The surface this nanobody covers is a patch of helices and loops on an acyl carrier protein from Chloroflexota, where aromatic rings and small side chains lie among acidic groups.

Target sequence: MHFEDFRRFLAETLNVAEESLHPEASFLTDLAIDSLRMVELVLRLEARLGMTIPVEEAWNIQTVGDAYAYYAERFGHATP

Starting nanobody: EVQLVESGGGLVQPGGSLRLSCAASGRTENIAYNGWFRQAPGKGRELVASIFRKGGSTYYPDSVEGRFTISRDNAKRMVYLQMNSLRAEDTAVYYCAASVREEGGGIRRYWGQGTQVTVSS

Every structure and every change in binding here is computed, not measured. Numbering runs sequentially along each chain, without an antibody scheme. Substitutions are always in the binder, and each round modifies the incumbent, the best design so far.

Round 1 combines Y33V in CDR1 with S50I and F52I in CDR2. Set against the starting design, the variant is predicted to bind far worse. Originally, Y33 hydrogen-bonds to target T63 and D66, S50 rests against target P23, and F52 lies among target F3, P23, G65, Y68 and A69. The variant has no reliable placement on the target. Removing two rings and a hydroxyl plausibly costs both fit and hydrogen bonding, though the shares cannot be separated.

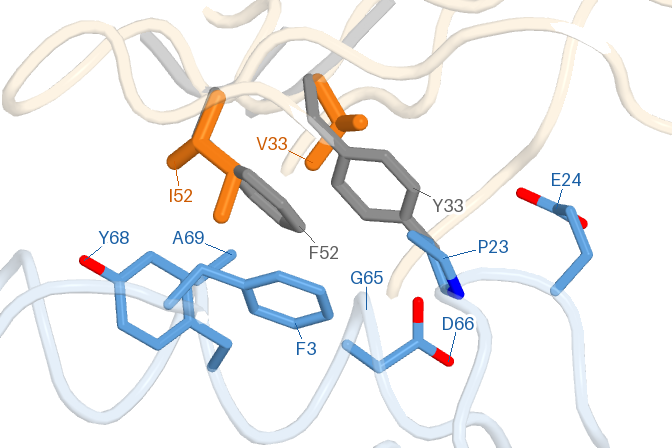
Y33V and F52I laid onto the earlier pose near target F3, P23, D66 and Y68, with old side chains gray, new ones orange and target residues blue. These views use one predicted model apiece and draw its polar contacts as dashes; the text follows the consensus of the predictions, so the two can differ.

Round 2 makes K54V and S57D in CDR2, and the predicted effect is stronger binding. V54 keeps lysine's contacts with target A72 and E73. D57 retains serine's hydrogen bond to the target F3 backbone and adds bonds to target H2, Y68 and H77. A carboxylate suits these hydrogen-bond donors, which may explain the pair's gain. Both substitutions enter the incumbent.

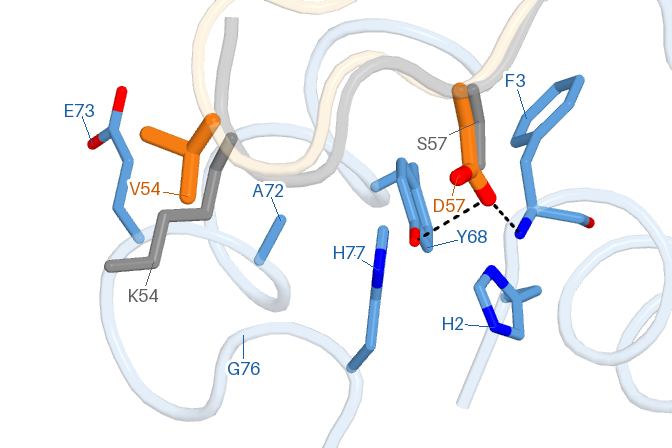
S57D and K54V with target H2, F3, Y68, A72, E73 and H77.

After A32Y and F52V in round 3, predicted affinity stands far below the incumbent's. Binder A32 only grazes target A69 and E73, while F52 fills a largely nonpolar site. No dependable complex emerges, so added bulk at 32 and lost bulk at 52 are both suspects.

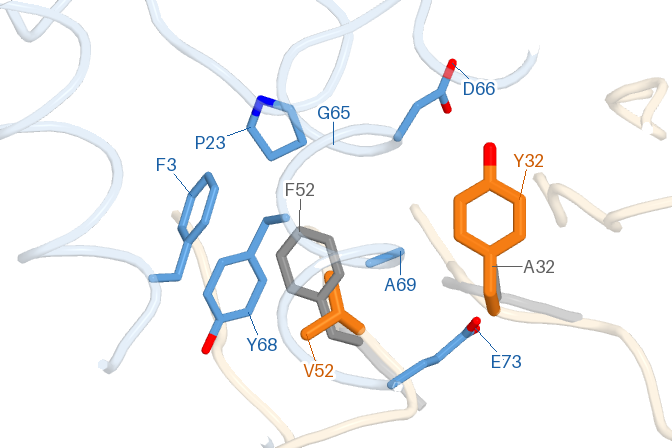
F52V and A32Y laid onto the earlier pose near target F3, P23, A69 and E73.

Round 4 sets Y59R, in CDR2, against the incumbent, and its modelled binding is far inferior. The tyrosine lies against target F3, R7, H22 and P23, whereas the arginine variant finds no settled position. Arginine probably matches these rings poorly, and it would bring positive charge near target R7.

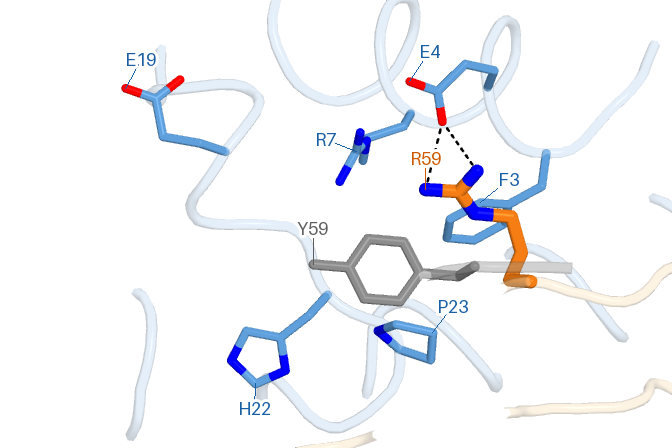
Y59R with target F3, R7, H22 and P23.

The expected effect of F52I, G55L and D57T in round 5 is much weaker binding. These CDR2 substitutions remove the ring at 52, enlarge a glycine that skims target H77, and take away the carboxylate bonded to target H2, Y68 and H77. Without a credible pose, the cause stays unresolved.

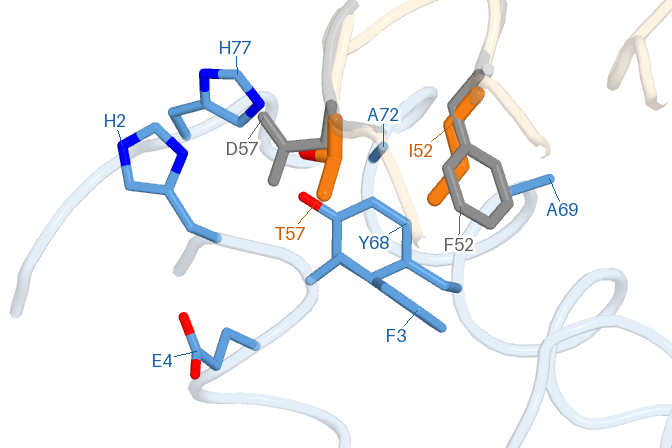
F52I and D57T laid onto the earlier pose near target H2, F3, Y68 and H77.

Round 6 introduces S50Y, Y59L and, in CDR3, I107M. Computed affinity falls far below the incumbent's. Binder S50 and Y59 both touch target P23, and I107 leans on target D66. The variant cannot be placed reliably; crowding at 50 and the missing ring at 59 are possible reasons.

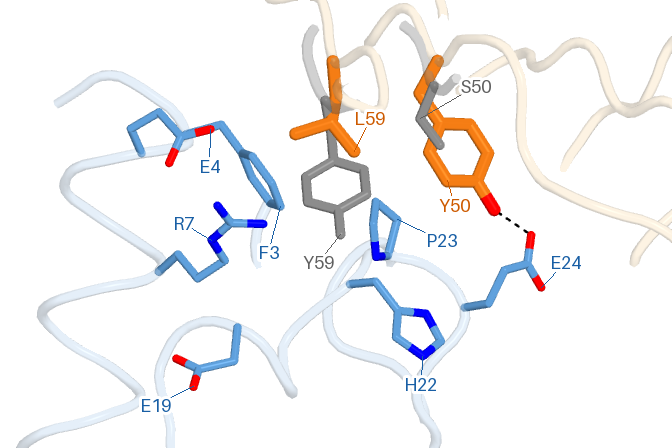
Y59L and S50Y with target F3, R7, H22 and P23.

Round 7 compares F52V plus R101E with the incumbent, and predicted binding is far poorer. Binder R101, in CDR3, forms a salt bridge with target E73, so glutamate could turn attraction into repulsion. The ring at 52 goes too, and the uncertain pose leaves their contributions entangled.

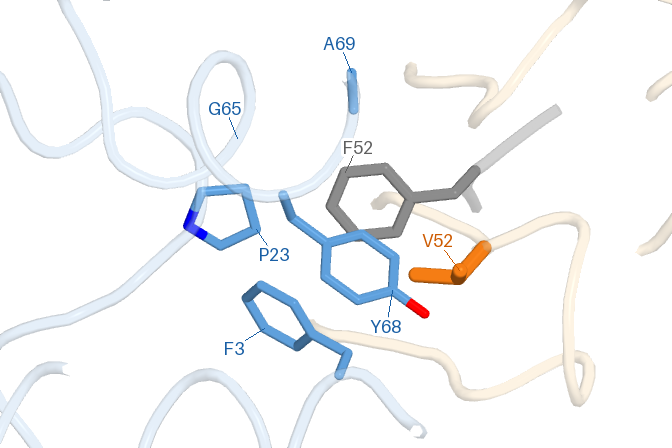
F52V with target F3, P23, G65, Y68 and A69.

Y33R, F52Q and I107K, in round 8, are expected to weaken binding greatly. Y33 and I107 both meet target D66, so positive charges might seem suitable, yet no convincing complex forms. Charge apparently cannot compensate for replacing two rings and a branched hydrocarbon with flexible polar chains.

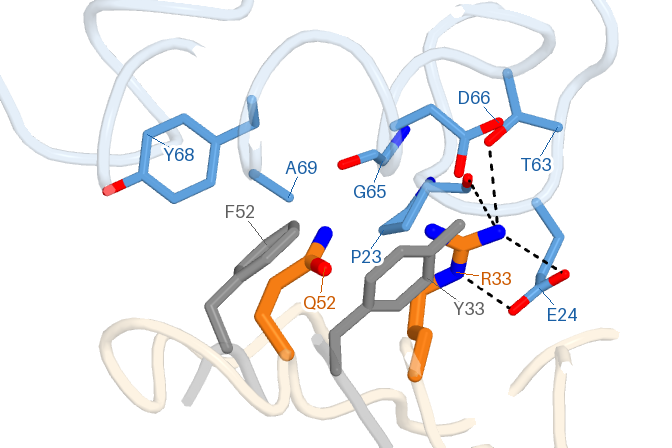
Y33R and F52Q with target P23, T63, D66 and Y68.

Round 9 changes CDR3 through S99R, E102M and I107P, and predicted affinity stands above the incumbent's. S99 merely brushes target E24, but R99 forms a salt bridge with target D66. P107 shifts from that aspartate to target N60 and Q62, while M102 just grazes target N60. Binder Y33 gains a hydrogen bond to the target P23 backbone, although binder G105 and G106 lose theirs to target N60. The new ion pair, an acid removed near an acidic surface and a stiffer loop may all contribute. All three are carried forward.

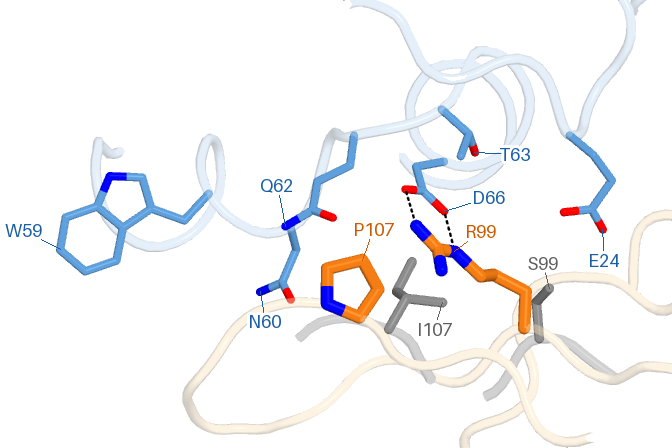
I107P and S99R with target E24, N60, Q62 and D66.

Round 10 tests S50W, V54G and D57N against this new incumbent, and modelled binding is far worse. W50 reaches target F3 and P23, but binder F52 loses both, suggesting that the larger ring displaces it. G54 gives up target A72 and E73, and neutral N57 keeps the bonds to target F3 and Y68 but loses target H2. Any of these could matter.

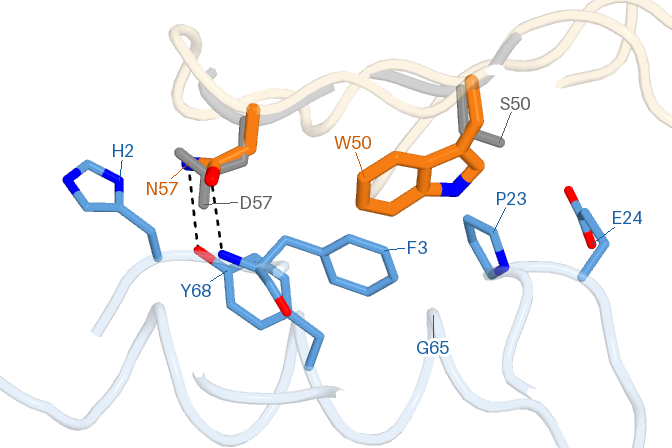
D57N and S50W with target H2, F3, P23 and Y68.

With E29D, N30S and G55N in round 11, binding is predicted to be neither stronger nor weaker. Binder positions 29 and 30, in CDR1, make no lasting contact before or after. N55 gains a hydrogen bond to target Y68, while binder F52 loses target A69. An extra hydrogen bond need not bring a net gain, and the incumbent stays.

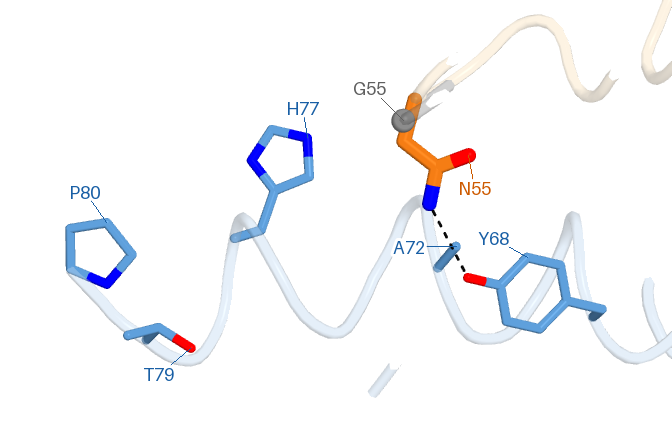
G55N with target Y68, A72 and H77.

Round 12 makes Y59L alone, and computed affinity drops below the incumbent's. Leucine still touches target F3 and P23 but no longer reaches target R7 or H22. New contacts from binder G55 and D57 to target H77 do not make up the difference. Taken with round 4, this suggests that the site rewards tyrosine's broad ring and reach.

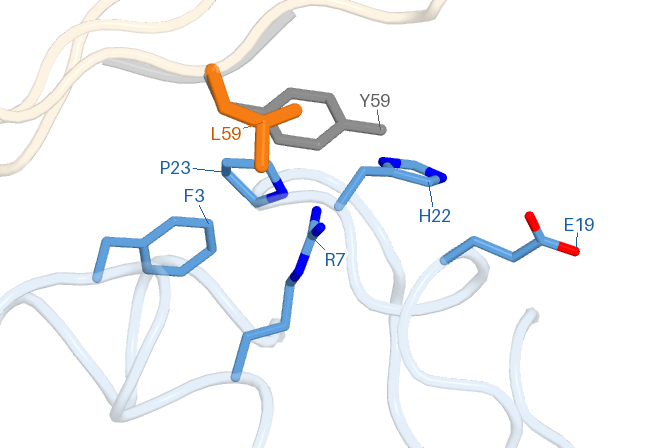
Y59L with target F3, R7, H22 and P23.

In round 13, the variant carrying F52Y, D57I and G106N is predicted to bind far worse than the incumbent. It adds a hydroxyl within the nonpolar site at 52, removes the side-chain hydrogen bonding at 57, and enlarges a CDR3 glycine that skirts target W59, N60 and Q62. No trustworthy pose results, so tyrosine's own effect remains unknown.

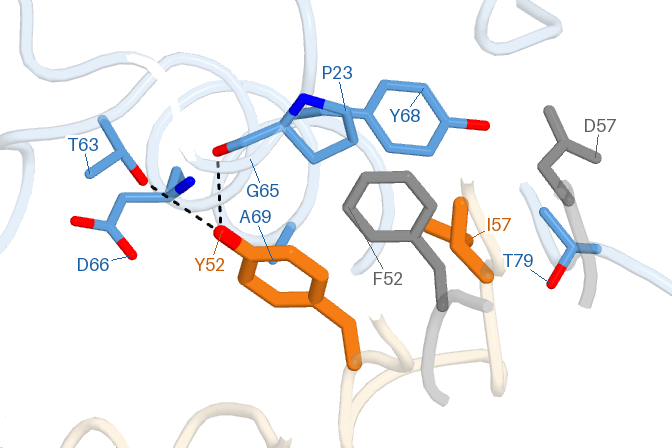
F52Y and D57I with target P23, G65, Y68 and A69.

The predicted effect of D57K, in round 14, is weaker binding. Lysine still hydrogen-bonds to target H2 but loses the bonds to target Y68 and the F3 backbone, and binder Y59 parts from target R7. This isolated substitution suggests that a short, charged acceptor fits here better than a long donor.

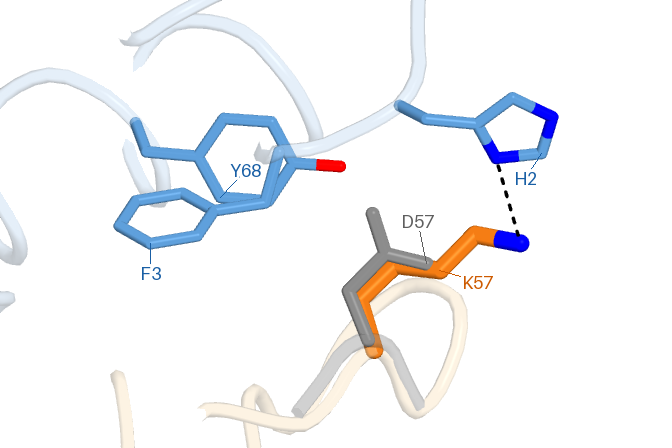
D57K with target H2, F3 and Y68.

After A32L in round 15, predicted affinity exceeds the incumbent's. Alanine scarcely reaches target A69, whereas leucine sits against it, plausibly burying more nonpolar surface. Binder D57 and R99 gain hydrogen bonds to target H77 and Q62 respectively, while a few contacts lapse, including binder F52's with target A69. L32 is kept. Round 3 cannot tell us whether tyrosine is too large here, because it also altered F52.

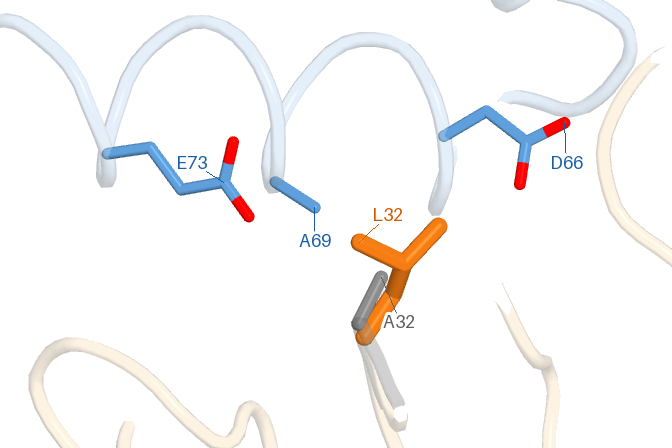
A32L with target D66, A69 and E73.

Round 16 sets F52V alone against the incumbent, and its computed binding is inferior. Valine retains target Y68 but loses target F3, P23 and G65, and binder D57 loses its bond to target H77. The ring seems necessary to span this site, consistent with the poor outcomes of earlier combinations that removed it.

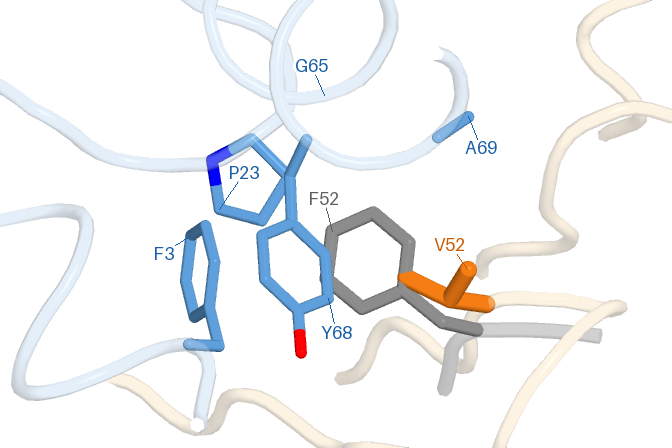
F52V with target F3, P23, G65, Y68 and A69.

The best design overall is therefore the round 15 variant, carrying A32L, K54V, S57D, S99R, E102M and I107P. Its interface is modelled with confidence, and it is predicted to bind far better than the start.

Final sequence: EVQLVESGGGLVQPGGSLRLSCAASGRTENILYNGWFRQAPGKGRELVASIFRVGGDTYYPDSVEGRFTISRDNAKRMVYLQMNSLRAEDTAVYYCAARVRMEGGGPRRYWGQGTQVTVSS

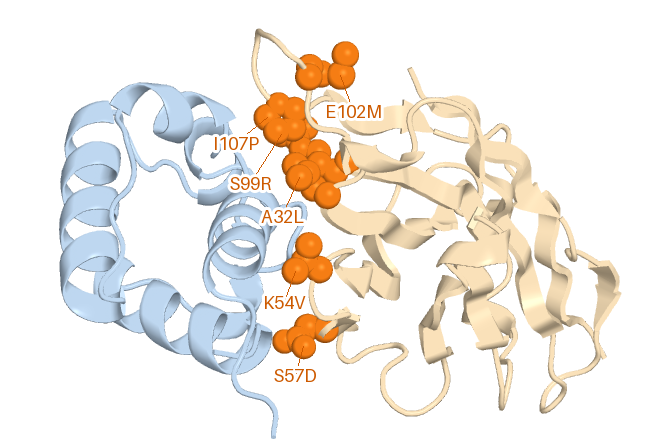
The final complex, with the target pale blue, the binder pale orange and side chains that differ from the start as orange spheres.

The predictions favor aromatic rings around target F3 and P23, supplied by binder F52 and Y59, with S50 staying small beside them. They favor aspartate at binder 57 for target H2, Y68 and H77, and leucine at 32 against target A69. Binder Y33 provides hydrogen bonds to target T63 and D66, and framework F37 and L47 cover target E24. Binder R99, R101 and R109 pair with target D66, E73 and E24 respectively, though none is tested alone; V54, M102 and P107 likewise have support only in combination.

The clearest things to avoid are shrinking F52, replacing Y59 with leucine or arginine, and putting lysine at 57. Bulk at 50, loss of Y33 and an acid at 101 are suspect on less direct evidence. In these models, the target wants rings on its nonpolar center, a short acceptor by its histidines, and positive charge facing its acids.